Q: The target is a YbjN domain-containing protein from Pseudonocardiaceae, possibly just one domain of it: MAAWADLVRFVDREYDVTRRGADEVRVRIHYSGEDVDDDERTQIAVVAREQVDGQEWVQIATPFARVGEVDVRQVLASVGATTVVGGVVIMGDYLVLRHSLPLRNLDLNEFVEPLELVAGSAELLEEQFTGGDYY

The starting design is a 79-residue minibinder: RSPFLRVNSLKAFYELAEELVDEQVAKFPGDEDVARNYLVRVDDPNLNGGKPVYYFVYVSVRLEDGKVVITLKIRRVRR

A model of the two together, with the target as the first chain:
Amino acid sequence: MAAWADLVRFVDREYDVTRRGADEVRVRIHYSGEDVDDDERTQIAVVAREQVDGQEWVQIATPFARVGEVDVRQVLASVGATTVVGGVVIMGDYLVLRHSLPLRNLDLNEFVEPLELVAGSAELLEEQFTGGDYY
Amino acid sequence: RSPFLRVNSLKAFYELAEELVDEQVAKFPGDEDVARNYLVRVDDPNLNGGKPVYYFVYVSVRLEDGKVVITLKIRRVRR
């Protein structure tokens, strides 16, 4: 899959899309737990088109906390210990787990698996550091 | 080990989950927590109408009040 339009079409078909823009699609990913005490949880992920050196890239970005409400050093340590895909950035007032892929020659599996892992990791970070399901 | 894993049955998935726990326990040095996230694709023809199911798996091991505490969280991804 080499074109942004094809990726957006796939995402629109396969995911719960909450917002569309010219250069982004926002999805809500749903999880069910196996623990009696776990309610259904969700995570917002933003799938954005970016340009790097004349080539299109797709960026997956999923916010999981507000900067002022958590211990950022502890968040960074947790991500470093647990997460193979994605890094933490500050975007405005939010901590965001973010990962980017080149769009050229991108197979659907090469998109789905990083998306799901990043979103799941962000959901755990949110639960761990905020105790809520706000994002 | 890759955080992207695949199995062809739900039974194999639970067996894999036990292996992931055993790996983190074996890596646990006793004075520093260990933890890992995984995404596991399950291609079981008898599950989800034959469509793949993704599970997010988290494993951690830590020392708390002199005892080893193991956390295993399994979450099914729903679309």

How does it sit on the target?

A: All structures and outcomes here come from a structure prediction model, not from measurement, and real binding may differ. The binder presents four strands. On the first, Phe4 lies against target Val85, Glu113, Pro114 and Leu117. On the second, Asn37 hydrogen-bonds to target Thr82 and Ser121, and on the third, Phe56 covers the target helix from Leu117 to Leu124. The fourth pairs its backbone with target His30 and Ser32. Binder Arg6, Lys73, Arg75 and Arg79 form salt bridges with target glutamates.

Q: What does R76K/R78K, on the binder's fourth strand, do?

A: Predicted affinity is essentially unchanged, so the starting design remains the incumbent, the best so far. Positions 76 and 78 bond to target Ser32 and His30 through their backbones, which lysine does as readily as arginine. Lys78 adds a salt bridge to target Glu40, with no evident net benefit.

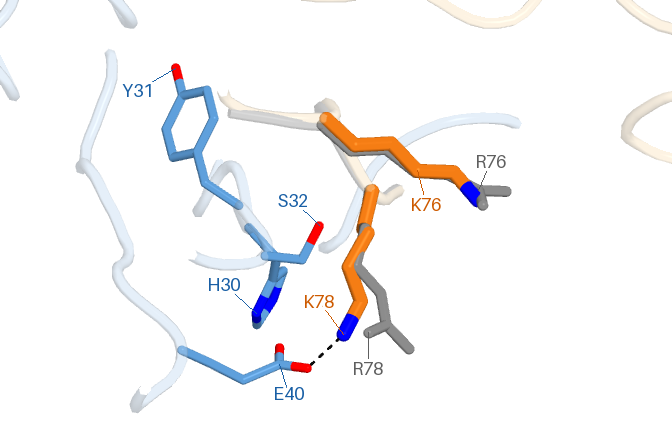
R76K/R78K beside target His30, Tyr31, Ser32 and Glu40, with old side chains in gray, new ones in orange and target residues in blue. Each close-up shows one of several predicted models, with close polar atoms joined by dashes; some don't hold up in repeat predictions, and the text doesn't count them.

Q: What about P29R/Y58H, in a loop and on the third strand?

A: This mutant outperforms the start in silico and becomes the incumbent. Binder residue 29 has no stable contact with the target as proline or arginine. His58 rests on target Leu124 as the larger tyrosine does, and binder Ala35 gains contact with target Thr82. These small differences do not clearly explain the gain, and neither substitution can be credited alone.

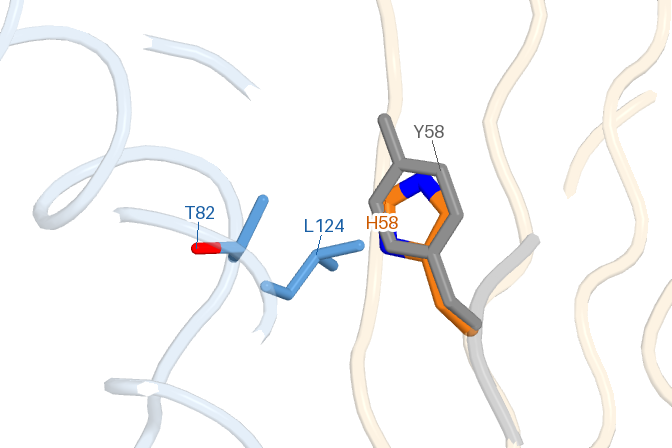
Y58H with target Thr82 and Leu124.

Q: With those two carried forward, how does F56M on the third strand fare?

A: It performs about the same and is not kept. Methionine still touches target Leu117 and Gly120 but gives up the ring's contacts with Ser121 and Leu124, while binder Tyr54 gains a hydrogen bond to target Glu113. A flexible hydrophobic chain seems an adequate cover for this part of the helix.

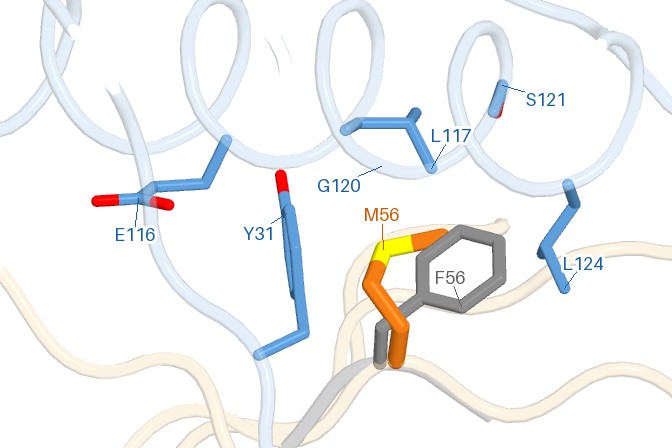
F56M with target Leu117, Gly120, Ser121 and Leu124.

Q: And R36I/N37H, on the second strand?

A: Predicted affinity falls. In the incumbent, Arg36 leans on target Val84, while Asn37 makes a backbone hydrogen bond with target Thr82 and another bond to Ser121. The mutant cannot be placed reliably, so its contacts are unknown. Histidine may be too bulky for the asparagine's place, though the isoleucine could also be responsible.

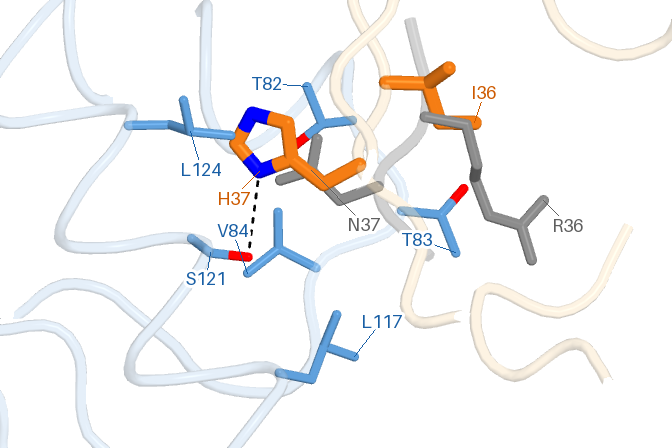
R36I/N37H with target Thr82, Val84 and Ser121.

Q: What happens with N37E/R76W, spanning the second and fourth strands?

A: It is a far poorer predicted binder, with no dependable pose. Glutamate is longer than asparagine, charged and unable to donate a side-chain hydrogen bond, which may suit the site by target Ser121 badly. The large tryptophan, at a position whose backbone pairs with target Ser32, may contribute too.

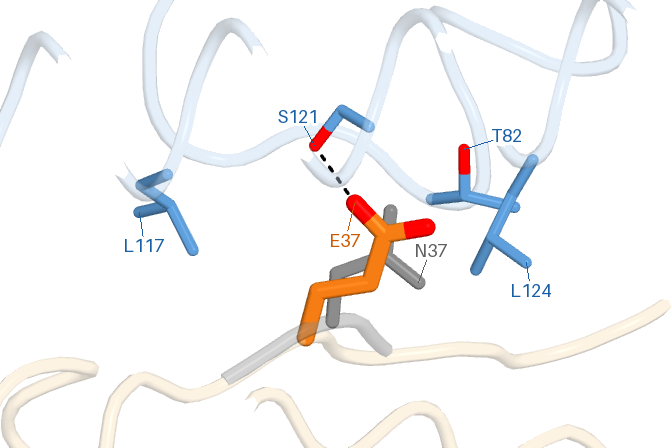
N37E with target Thr82, Leu117, Ser121 and Leu124.

Q: How about N37V alone?

A: The modelled interface deteriorates. Val37 only grazes the target, and the hydrogen bonds to target Thr82 and Ser121 both disappear. Binder Ala35 and Leu39 also lose touch with target Thr82 and Leu117, respectively. This single substitution suggests that the asparagine's small polar side chain helps seat the whole second strand.

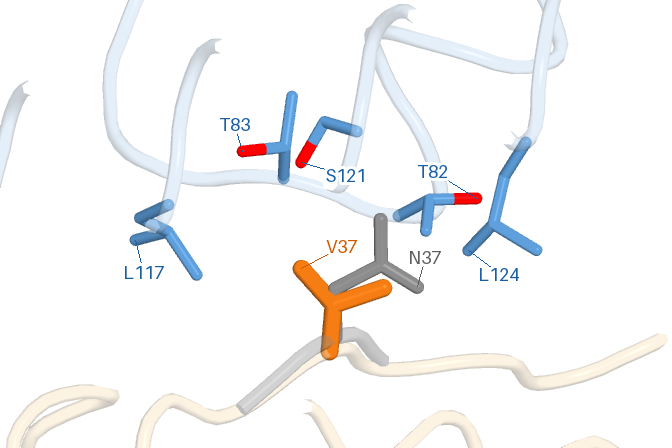
N37V with target Thr82, Thr83, Leu117 and Ser121.

Q: What does F4S/R79E do, at opposite ends of the binder?

A: It underperforms the incumbent in silico. Ser4 hydrogen-bonds to target Glu113 but gives up the ring's packing against Val85, Pro114 and Leu117. In the incumbent, Arg79 touches target Tyr15 and forms salt bridges with target Glu14 and Glu116, whereas Glu79 holds no lasting contact. Lost hydrophobic burial and charge repulsion are both plausible causes.

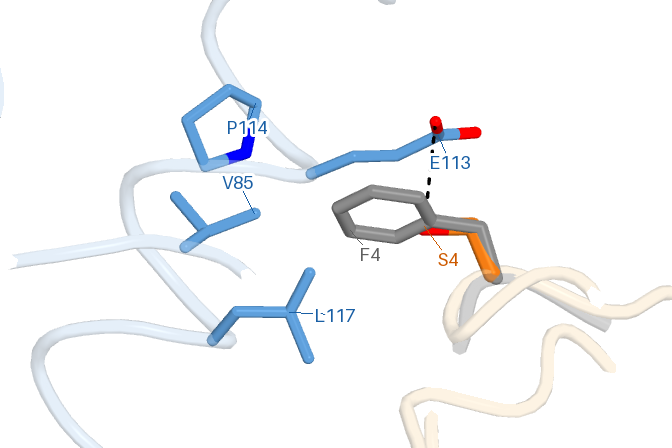
F4S with target Val85, Glu113, Pro114 and Leu117.

Q: Back on the second strand, what comes of R36V/N37G?

A: Predicted affinity decreases sharply, and no trustworthy pose emerges. Glycine has no side chain to offer target Ser121 and may loosen the backbone that pairs with target Thr82. Valine also shortens the residue lying against target Val84, so the two effects cannot be separated.

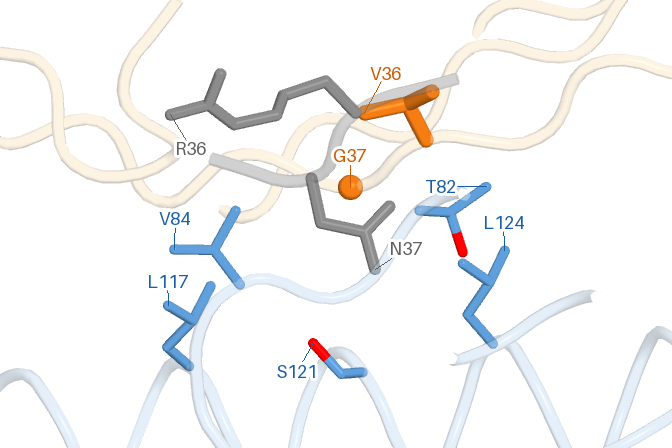
R36V/N37G with target Thr82, Val84 and Ser121.

Q: And P3A/Y14F, in the binder's opening loop and its helix?

A: This is a poorer predicted binder. Pro3 touches target Val84 and Leu117, but alanine reaches only Val84, and neighbouring binder Phe4 loses target Pro114. Binder Ala35 and Arg36 lose their packing too. Binder residue 14 has no persistent contact in either incumbent or mutant, so losing the rigid proline is the likelier cause, though it is not isolated.

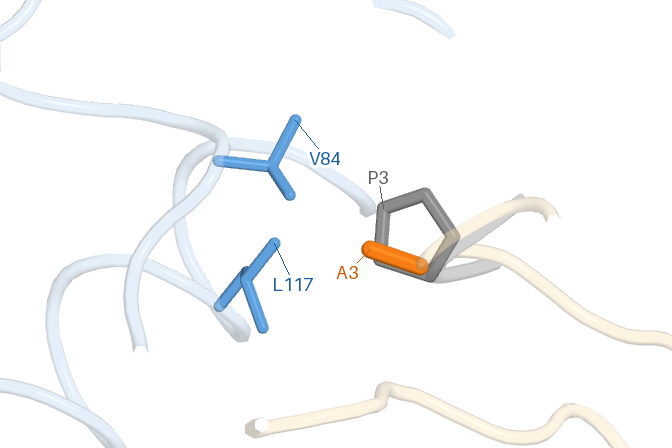
P3A with target Val84 and Leu117.

Q: What is the result of A35M/L39K, both on the second strand?

A: Predicted affinity falls steeply, and the mutant's placement is uncertain. In the incumbent, Ala35 touches target Thr82, and Leu39 nestles against target Glu113, Glu116 and Leu117. Lysine might look suited to those glutamates, but the spot probably needs nonpolar packing against Leu117 and their carbon stems. An effect of the methionine cannot be excluded.

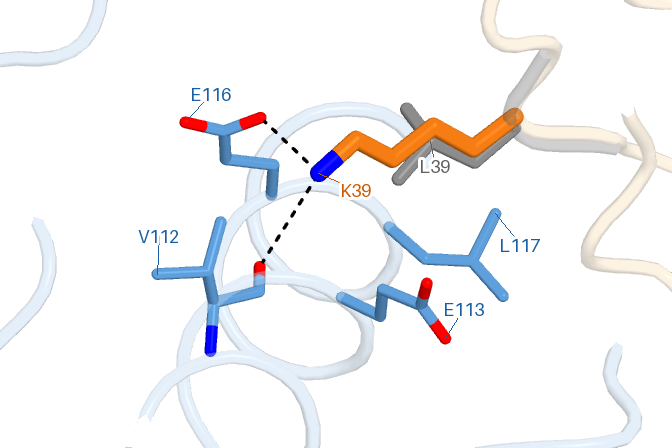
L39K with target Val112, Glu113, Glu116 and Leu117.

Q: How does R75K/R76M, on the fourth strand, compare?

A: It is about level with the incumbent, which stays. Like the arginine, Lys75 lies on target Tyr31, near the similarly charged Arg41, and pairs with Glu127; it also reaches target Glu123. Met76 keeps the backbone bond to target Ser32, suggesting that position needs no charge.

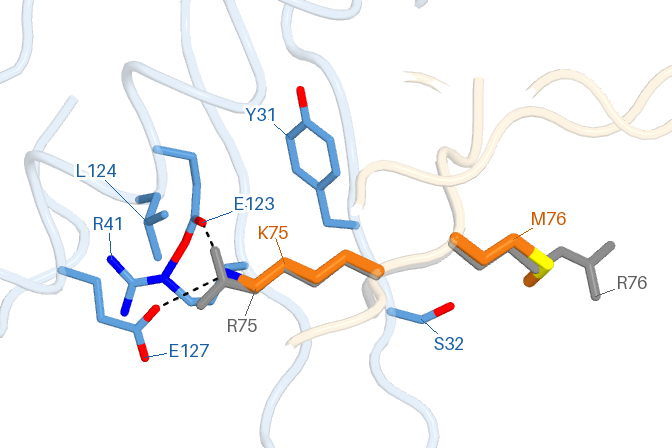
R75K/R76M with target Tyr31, Ser32, Arg41, Glu123 and Glu127.

Q: What about Y54H, on the third strand?

A: Predicted affinity rises greatly, making this mutant the incumbent. Tyr54 only brushes target Val112, Glu113 and Glu116, whereas His54 sits against Glu116 and hydrogen-bonds to it. Binder Asn37, Phe56 and Arg75 also gain packing against target Thr82, Tyr31 and Ser32, respectively. The smaller ring probably puts a hydrogen-bond donor at a suitable distance from the carboxylate and lets the sheet settle more snugly.

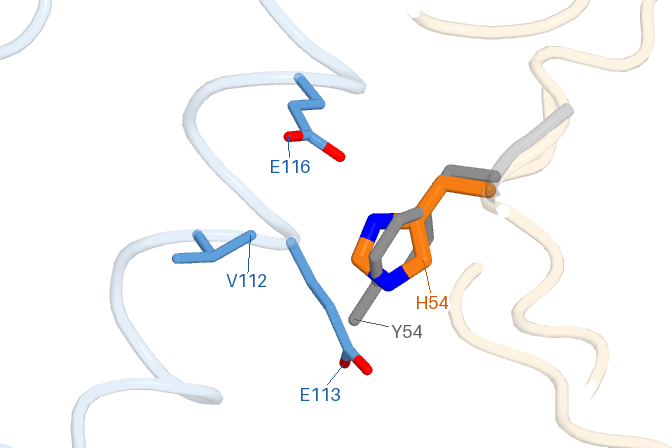
Y54H with target Val112, Glu113 and Glu116.

Q: With His54 in place, what does A35R do on the second strand?

A: Predicted affinity holds steady, and alanine stays. Arg35 retains the contact with target Thr82 and adds a hydrogen bond to target Ser78, while binder Asn37 loses its packing against Thr82. There appears to be room for a long side chain, but little reward.

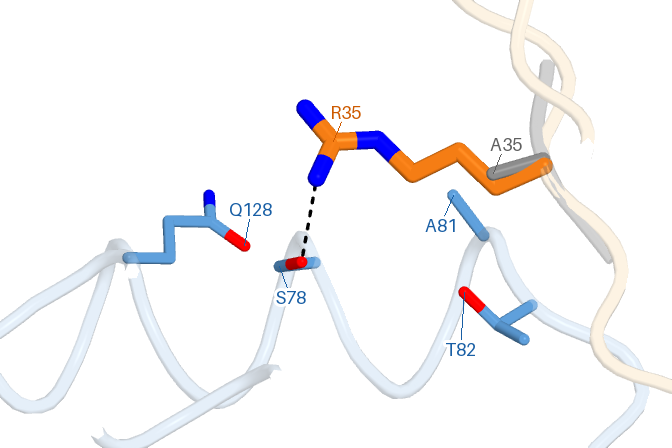
A35R with target Ser78, Ala81, Thr82 and Gln128.

Q: And R76K by itself?

A: It makes no appreciable difference in silico and is not adopted. The backbone bond to target Ser32 persists, as expected of an interaction that does not use the side chain.

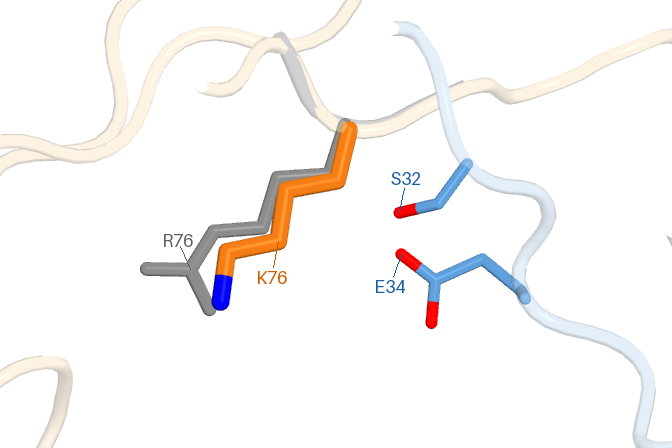
R76K with target Ser32 and Glu34.

Q: How does F4Y/R75K fare, on the first and fourth strands?

A: It is a comparable predicted binder, so the incumbent stands. Tyr4 covers the same target patch as phenylalanine. Lys75 keeps the salt bridges to target Glu123 and Glu127, though it comes close to target Arg41. Each substitution seems to preserve the relevant chemistry, an aromatic ring or a positive charge.

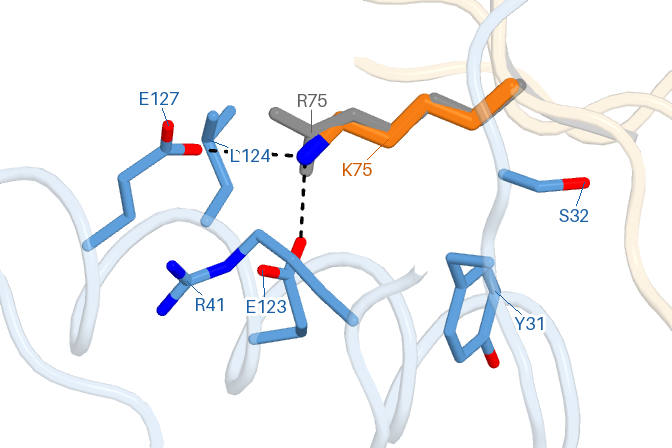
R75K with target Tyr31, Ser32, Arg41, Glu123 and Glu127.

Q: What of D43N, in a binder loop?

A: The modelled interface is neither better nor worse, and aspartate is retained. Neither residue engages the target consistently, so this negative charge is probably too remote to matter.

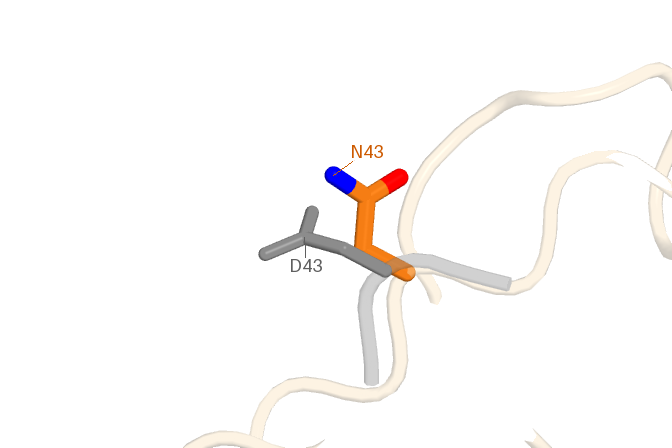
D43N, with no target residue near enough to be drawn.

Q: What does F4Y do on its own?

A: It roughly ties with the incumbent and is not carried forward. The ring still meets target Val85, Glu113, Pro114 and Leu117, and the added hydroxyl finds no hydrogen-bond partner on the target.

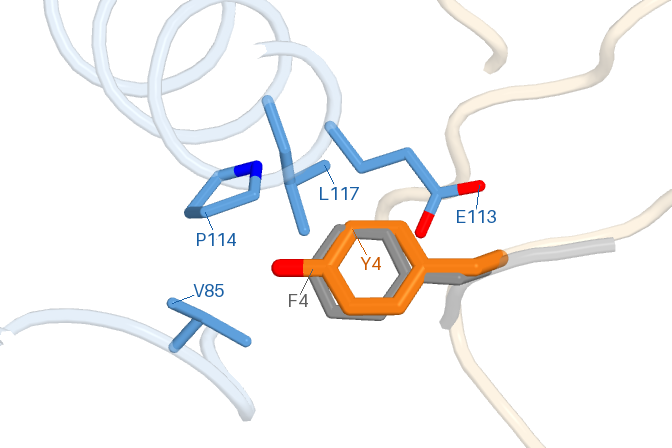
F4Y with target Val85, Glu113, Pro114 and Leu117.

Q: And R6V/R79M, on the first strand and at the binder's tail?

A: Predicted affinity decreases. Val6 forfeits the salt bridge to target Glu113. Met79 merely skims target Glu14, without the arginine's salt bridges to Glu14 and Glu116 or its hydrogen bond to Tyr15. This acidic surface seems to favor positive partners, although the share of each substitution is unknown.

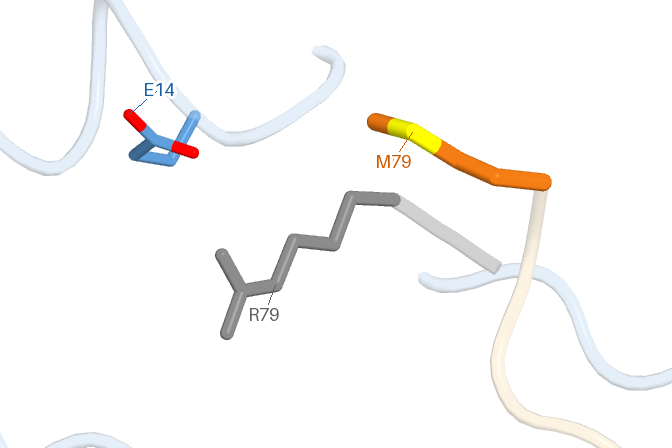
R79M near target Glu14, with the old binder laid onto the new pose.

Q: Which design comes out best overall?

A: The one carrying P29R/Y54H/Y58H, a far better predicted binder than the start, with a confidently modelled interface: RSPFLRVNSLKAFYELAEELVDEQVAKFRGDEDVARNYLVRVDDPNLNGGKPVHYFVHVSVRLEDGKVVITLKIRRVRR

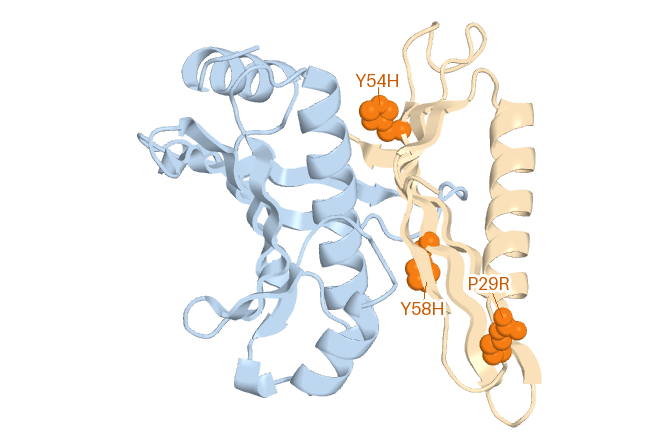
The whole final complex, with the target in pale blue, the binder in pale orange and side chains that differ from the start as orange spheres.

Q: So what does this target want from a binder?

A: The predictions favor two compact polar residues, each supported by a single substitution: histidine at binder position 54, bonding to target Glu116, and asparagine at 37, bonding to target Thr82 and Ser121. Around target Leu117 they favor nonpolar cover from binder Pro3, Leu39, an aromatic ring at 4, and phenylalanine or methionine at 56. Positive side chains at binder positions 6, 75 and 79 complement the target's glutamates, with lysine serving as well as arginine at 75. Binder Arg29 and His58 are favored as a pair, for unclear reasons. Positions 76 and 78 pair with the target through their backbones and tolerate lysine.

The changes to avoid are replacing binder Asn37 and, on the less direct evidence of paired substitutions, shrinking Pro3 or Phe4, putting a positive charge at 39, or stripping the positive charges from 6 and 79.